# Design review: a nanobody against tubulin-specific chaperone A

Target, tubulin-specific chaperone A from a flowering plant (Mesangiospermae): MATMRNLKIKTGTCKRIIKELHSYEKEVEREAAKTADMKEKGADSYDLKQQENVLAESRMMVPDCRKRLEAALADLKGTLGELEESEQKSGPEIDDARRTIVEGRP

Starting nanobody: QVQLQESGGGLVQAGGSLRLSCKASGITDSTYVMTWYRQAPGKERELVALIQDDGQGQTVDSVKGRFTISRDNVQNTVYLEMNNLKPEDTAVYYCNARRRGQINSYWGQGTQVTVSS

Here is the predicted structure of the unmutated complex.
């Protein structure tokens, strides 16, 4: 049932989620820094509360994205393993899947 | 321009269910992140649930498994399905619309949820 086409599709899915996770993590970093700067400078209390909401919302996105990546990586690893057991052990799709699994590790 | 109207609040006994709605007008696209916040008496307003512009919804841990957020982009309405309600869920629930990362956002006027023991 596992095919090189299936492997390529699942690798692409993992790559997109990795990029998405990186984007969310960068967003959290940026919003946390902005919140800290506003606190240090004594920003207006209403503005600070609004910024704290932005930060809280950005943080909420990360754990869900990590769960999605974990599931997608497990699916990719399973497909790769089936191909390797059926003697399909090399090629650009195989190499790409292996690199993507390494990139997606915590 | 953007206006939000919450509805569906009320008095319910512990273990009961409510479905909140937030009707949005003036939203011209689906790029808004829609959120539910709540404010209990004497407490700060807190995030409860978020639904992203791609339809992915998340809830905070304290309501996980009990609350579900969803959206209908055709009707510009966001829902909060609340099940197995507890007295600690008593609060005014507010809908919020924000373009992701923007400090400015739009708030509804809130709907009261009261859960009696």

The site is helical. At its center, target residues V54, A56, M60 and M61 offer nonpolar surface around E57. On one side lie target D47, Q50 and Q51, and on the other, target E20, Y24, E27, D64 and R68. The starting nanobody covers the center with framework residues Y37 and L47 and nearby loop residues, while CDR2 and CDR3 reach the flanks.

Numbering is sequential along each chain, and residues not labeled as the target's belong to the nanobody. All structures and effects on binding come from computation, with no experiment behind them.

## 1. Q52Y/Q58N/N104Y

In CDR2, Q52 hydrogen-bonds to target Y24 and touches target M61, while Q58 rests on target M60 and D64. N104, in CDR3, has no steady partner.

The design ranks better than the start and becomes the current lead. Y52 lies against target Y24 and M61 and hydrogen-bonds to target E27. N58 bonds to the backbone of target M60, and Y104 reaches target Y46 and D47, although the salt bridge from E44 to target K49 is lost. Broader coverage and new hydrogen bonds probably help, but no single swap can be credited.

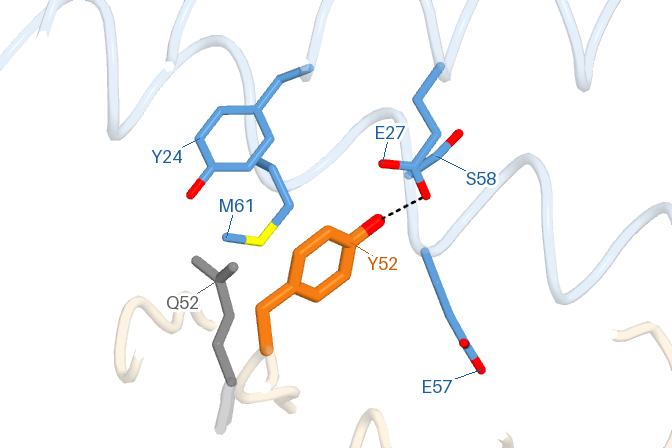
Q52Y beside target Y24, E27 and M61, with the old side chain gray, the new one orange and target residues blue. Each close-up shows one of several predicted models, with close polar atoms joined by dashes; the discussion ignores those that don't recur across predictions.

## 2. R98F/Y104H

Both swaps are in CDR3. R98 lies against target V54 and forms a salt bridge with target E57, and Y104 engages target Y46 and D47.

Predicted binding is much weaker, and the nanobody cannot be placed reliably. Phenylalanine cannot pair with the central glutamate, a plausible cause, though Y104H may contribute.

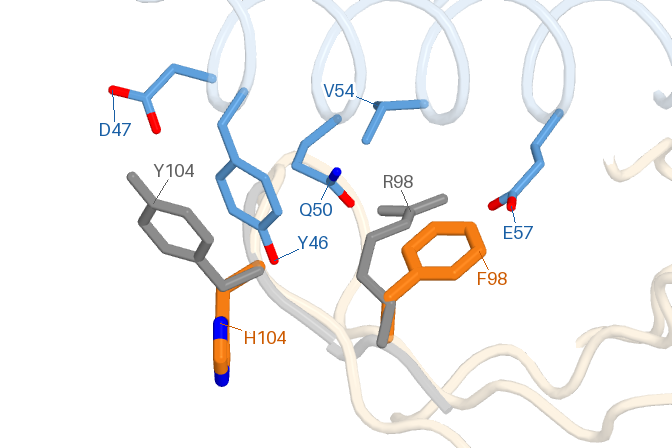
R98F/Y104H overlaid on the earlier pose, near target Y46, D47, V54 and E57.

## 3. L50Y/N58V

L50, in CDR2, sits against target E57, M60 and M61. N58 holds the backbone of target M60 and touches target D64.

The pair is predicted to destabilize the complex severely. The nanobody adopts a different pose, with Y50 at target D37 and M38 and V58 at target K41. Tyrosine may be too bulky for the original center, and valine cannot supply the side-chain hydrogen bond.

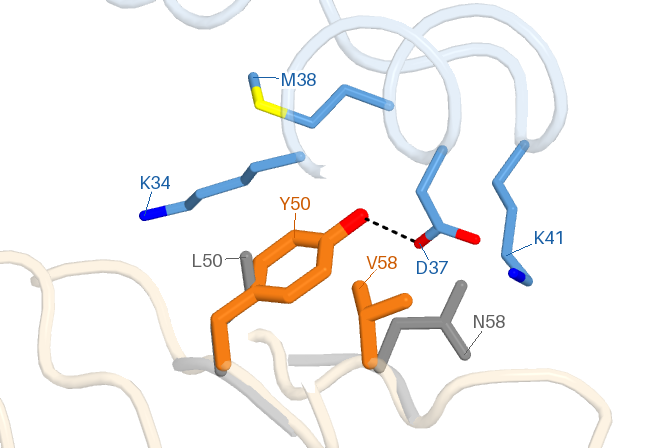
L50Y/N58V near target D37, M38 and K41, with the old binder overlaid on the new pose.

## 4. T35S/L50F/R98V

T35 in CDR1, L50 and R98 all meet target E57, with R98 supplying the opposite charge.

This design ranks far worse and yields no dependable binding geometry. Losing the salt bridge while crowding the center with a ring is a likely explanation, although the effects cannot be separated.

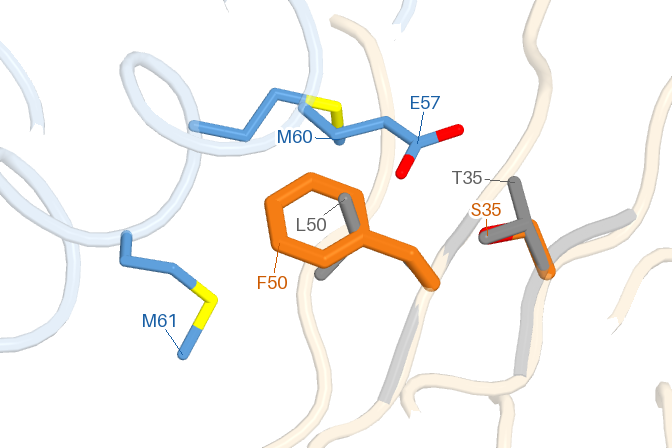
L50F and T35S overlaid on the earlier pose, beside target E57, M60 and M61.

## 5. D54L/Q56N

In CDR2, D54 hydrogen-bonds to target Y24, and Q56 lies along target R68 and bonds to it.

The change is computed to be favorable, and both swaps carry forward. L54 touches target E20, and the backbones of L54 and N56 bond to target R68 and D64, respectively. Y52 switches its hydrogen bond from target E27 to target D64. Removing a negative charge near target E20 may let the loop settle more comfortably.

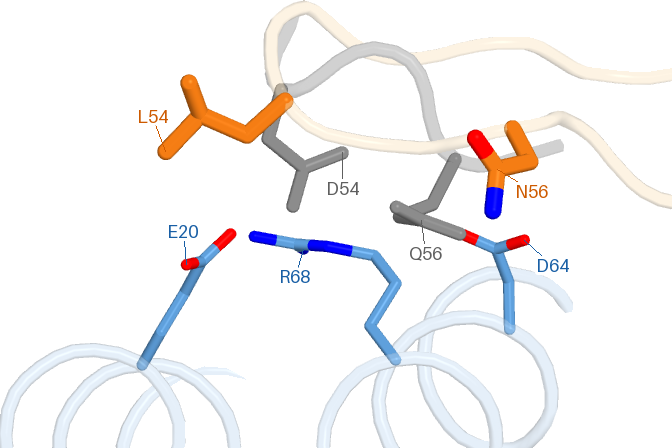
D54L/Q56N near target E20, D64 and R68, with the old binder overlaid on the new pose.

## 6. G57T/I103F

The backbone of G57, in CDR2, hydrogen-bonds to target D64. I103, in CDR3, rests on target D47, Q50 and Q51.

The result is expected to be a much weaker binder than the current lead. F103 keeps the same partners, but T57 only grazes target D64, and Y52 loses that residue too. The damage centers on CDR2, suggesting that a side chain at position 57 disturbs the loop.

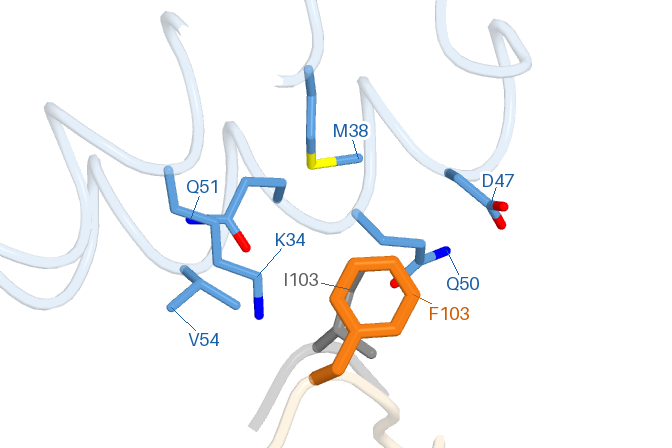
I103F among target D47, Q50, Q51 and V54.

## 7. V33E/L54D/I103L

V33, in CDR1, touches target M61. L54 meets target E20 and R68, and I103 covers target D47, Q50 and Q51.

The combination is computed to be highly unfavorable, with no trustworthy pose to inspect. Adding carboxylates opposite an acidic surface probably causes repulsion. Earlier designs dock with D54, so that residue alone is unlikely to explain the loss of pose.

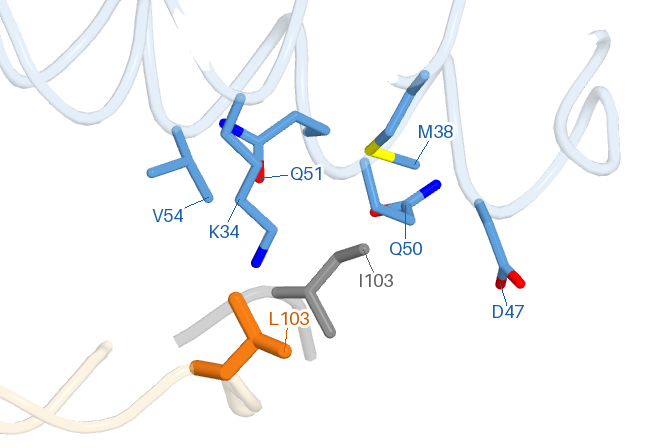
I103L overlaid on the earlier pose, near target D47, Q50 and Q51.

## 8. V33I/G55I/I103F

V33 contacts target M61, G55 in CDR2 only brushes target D64 and R68, and I103 lies over target D47, Q50 and Q51.

These swaps are predicted to stabilize the complex, making this the current lead. I33 stays on target M61, and F103 keeps its predecessor's partners while adding a backbone hydrogen bond to target Q50. I55 finds no steady partner, and L54 and N56 lose their backbone bonds, though N56 now leans on target R68. These mixed changes only partly explain the gain. Since F103 is tolerated here, G57T looks the likelier problem in design 6.

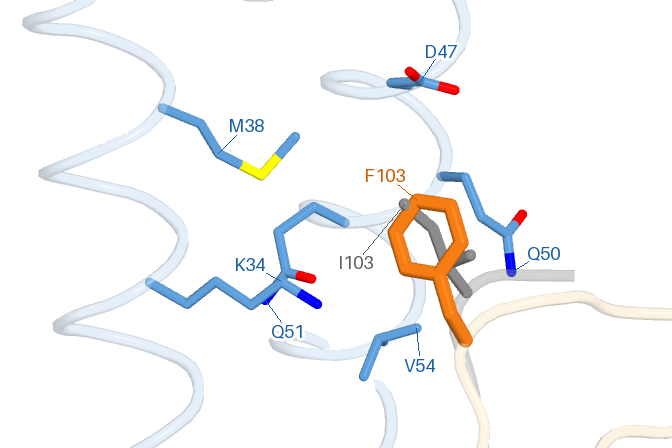
I103F with target K34, M38, D47, Q50 and Q51.

## 9. Y52R/N56E

Y52 nestles among target Y24, M61 and D64 and hydrogen-bonds to target D64 and R68. N56 also touches that arginine.

Predicted binding is far weaker. R52 retains target Y24 and M61 but not the bonds to target D64 and R68, and E56 merely skims target K67. N58 loses its bond to the target backbone. A new salt bridge from D53 to target R68 does not compensate, suggesting that fit matters more here than added charges.

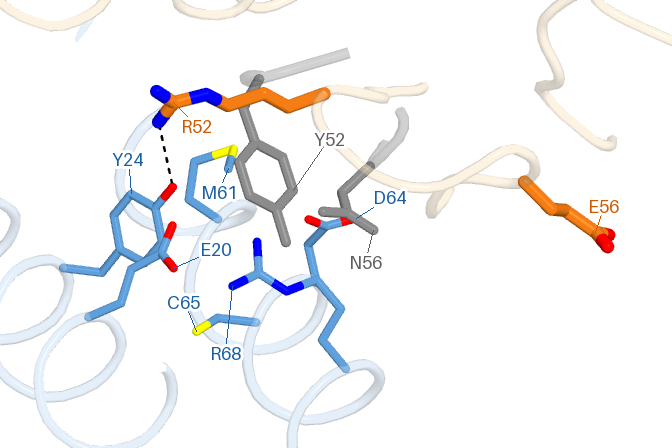
Y52R/N56E beside target Y24, M61, D64 and R68.

## 10. T35V/G57L/F103K

In the current lead, T35 and G57 make only faint contact with target E57 and D64, respectively. F103 covers target D47, Q50 and Q51.

The design ranks worse. V35 rests against target E57, but K103 hardly reaches the surface and forms no salt bridge. Y52 loses its bonds to target D64 and R68, echoing the disruption that accompanies G57T. Both the missing ring and the replaced glycine may contribute.

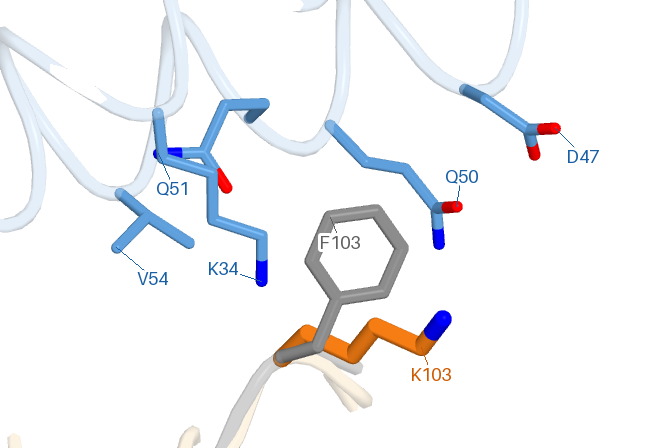
F103K near target D47, Q50, Q51 and V54.

## 11. L50F/F103I

L50 lies against target E57 and M60. F103 spans target D47, Q50 and Q51, with a backbone bond to target Q50.

This pair is computed to be strongly unfavorable. F50 contacts target M60 and M61, while L47 loses target A56 and N58 loses target M60. I103 retains only target Q50. A ring at position 50 probably displaces its neighbors, though the reduced CDR3 contact could also matter.

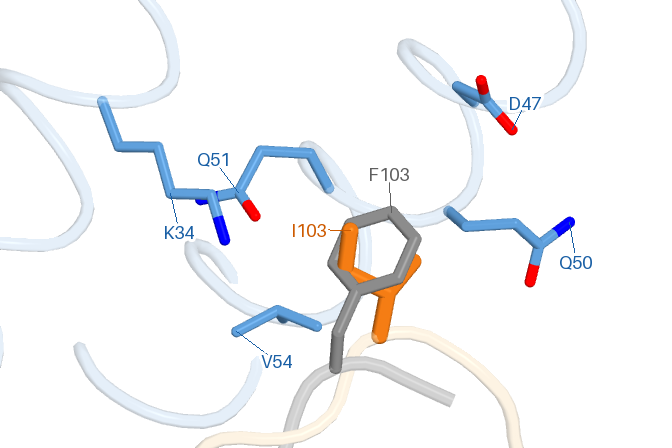
F103I beside target D47, Q50 and Q51.

## 12. I33Y/N58M/F103L

I33 touches target M61, N58 bonds to the backbone of target M60, and F103 sits on target D47, Q50 and Q51.

The variant is expected to be a weaker binder. Y33 hydrogen-bonds to target E57, M58 spreads over target M60, M61 and D64, and L103 keeps the same neighbors. However, the hydrogen bonds at positions 58 and 103 disappear, and Y52 loses contact with target D64. The new contacts apparently do not repay those losses.

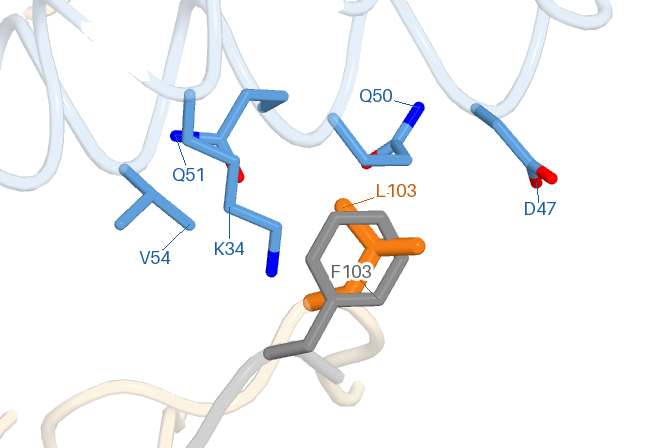
F103L beside target D47, Q50 and Q51.

## 13. I33L/R100Y

I33 rests on target M61. R100, in CDR3, lies along target Y24, hydrogen-bonds to target S23 and forms a salt bridge with target E27.

The swaps are predicted to destabilize the complex. L33 shifts to target E57, and Y100 engages only target E27. Trading a charge pair for a neutral hydrogen bond is a likely cost, as is leaving the methionine.

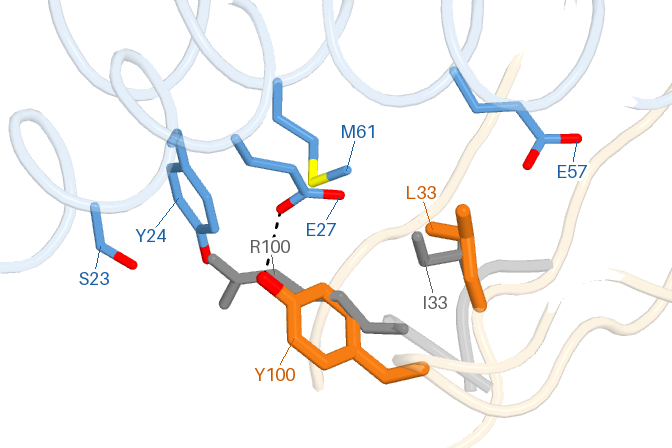
I33L/R100Y with target S23, Y24, E27, E57 and M61.

## 14. L54D/N56S/F103I

L54 has no steady partner in the current lead. N56 leans on target R68, and F103 covers target D47, Q50 and Q51.

The design ranks much worse. D54 finds no partner either, S56 makes only glancing contacts, and I103 lacks the backbone bond. Y52 also loses target D64 and R68. Extra negative charge and a shorter residue at position 56 may unsettle CDR2.

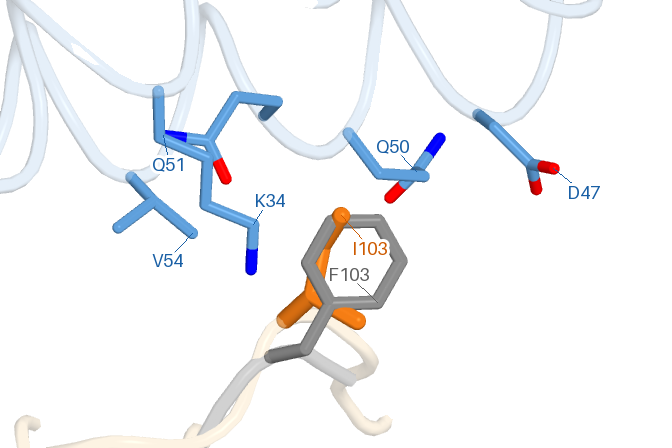
F103I among target K34, D47, Q50 and Q51.

## 15. T35I/Y52H/N56K

T35 lightly contacts target E57, Y52 links target Y24, M61, D64 and R68, and N56 rests on target R68.

Predicted binding is substantially weaker. I35 meets target E57 and K56 stays against target R68, but H52 makes only a hydrogen bond to target Y24. Histidine probably lacks the reach of tyrosine, and placing lysine beside arginine may add repulsion.

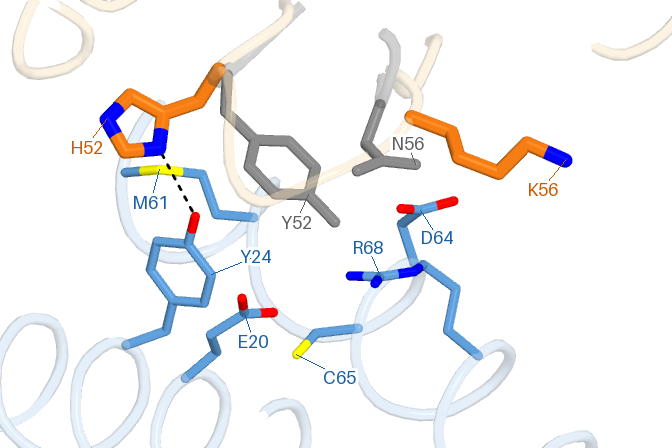
Y52H and N56K near target Y24, M61, D64 and R68.

## 16. I33T/R98T/Y104K

I33 contacts target M61, R98 pairs with target E57, and Y104 now only brushes target Q50.

The change is computed to be very unfavorable, and the nanobody's placement is uncertain. The same happens in designs 2 and 4, which points to the loss of R98, although it is never swapped alone.

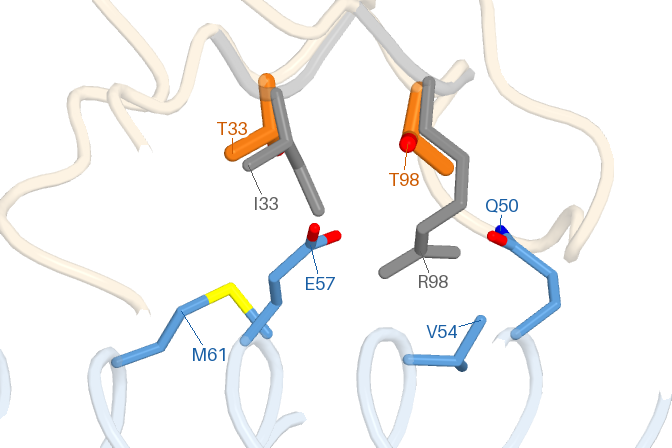
R98T and I33T overlaid on the earlier pose, near target V54, E57 and M61.

## The resulting design and what the target favors

Design 8 is the best overall. It carries V33I/Q52Y/D54L/G55I/Q56N/Q58N/I103F/N104Y, ranks far better than the start and has a confidently predicted interface.

Final nanobody: QVQLQESGGGLVQAGGSLRLSCKASGITDSTYIMTWYRQAPGKERELVALIYDLINGNTVDSVKGRFTISRDNVQNTVYLEMNNLKPEDTAVYYCNARRRGQFYSYWGQGTQVTVSS

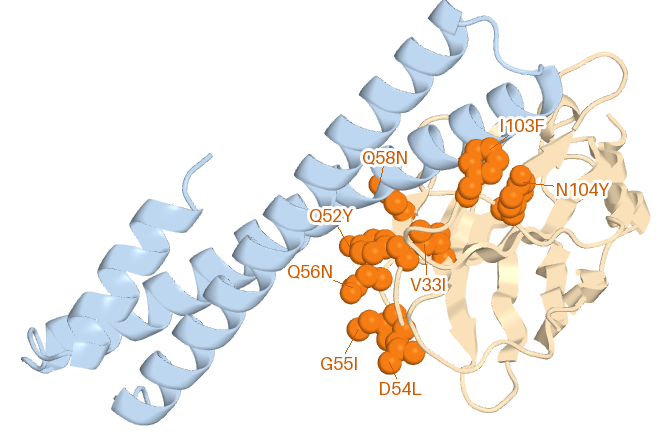
The whole final complex, with the target pale blue, the nanobody pale orange and side chains that differ from the start as orange spheres.

The predictions favor arginines at positions 98 and 100, opposite target E57 and E27, and aliphatic side chains, I33 and L50, over the target's methionines. Framework residues Y37 and L47 complete the center, though no swap tests them. CDR2 fares best with tyrosine at 52 reaching target D64 and R68, asparagine at 58 bonding to the target backbone, glycine at 57, and neutral residues at 54 and 56. Phenylalanine at 103 appears to suit the patch around target Q50, whereas I55 and Y104 make little contact in the final model.

The predictions disfavor replacing R98, putting a ring at position 50, adding a side chain at 57, or introducing acidic residues at 33, 54 or 56. Every design combines several swaps, so each of these preferences remains an inference.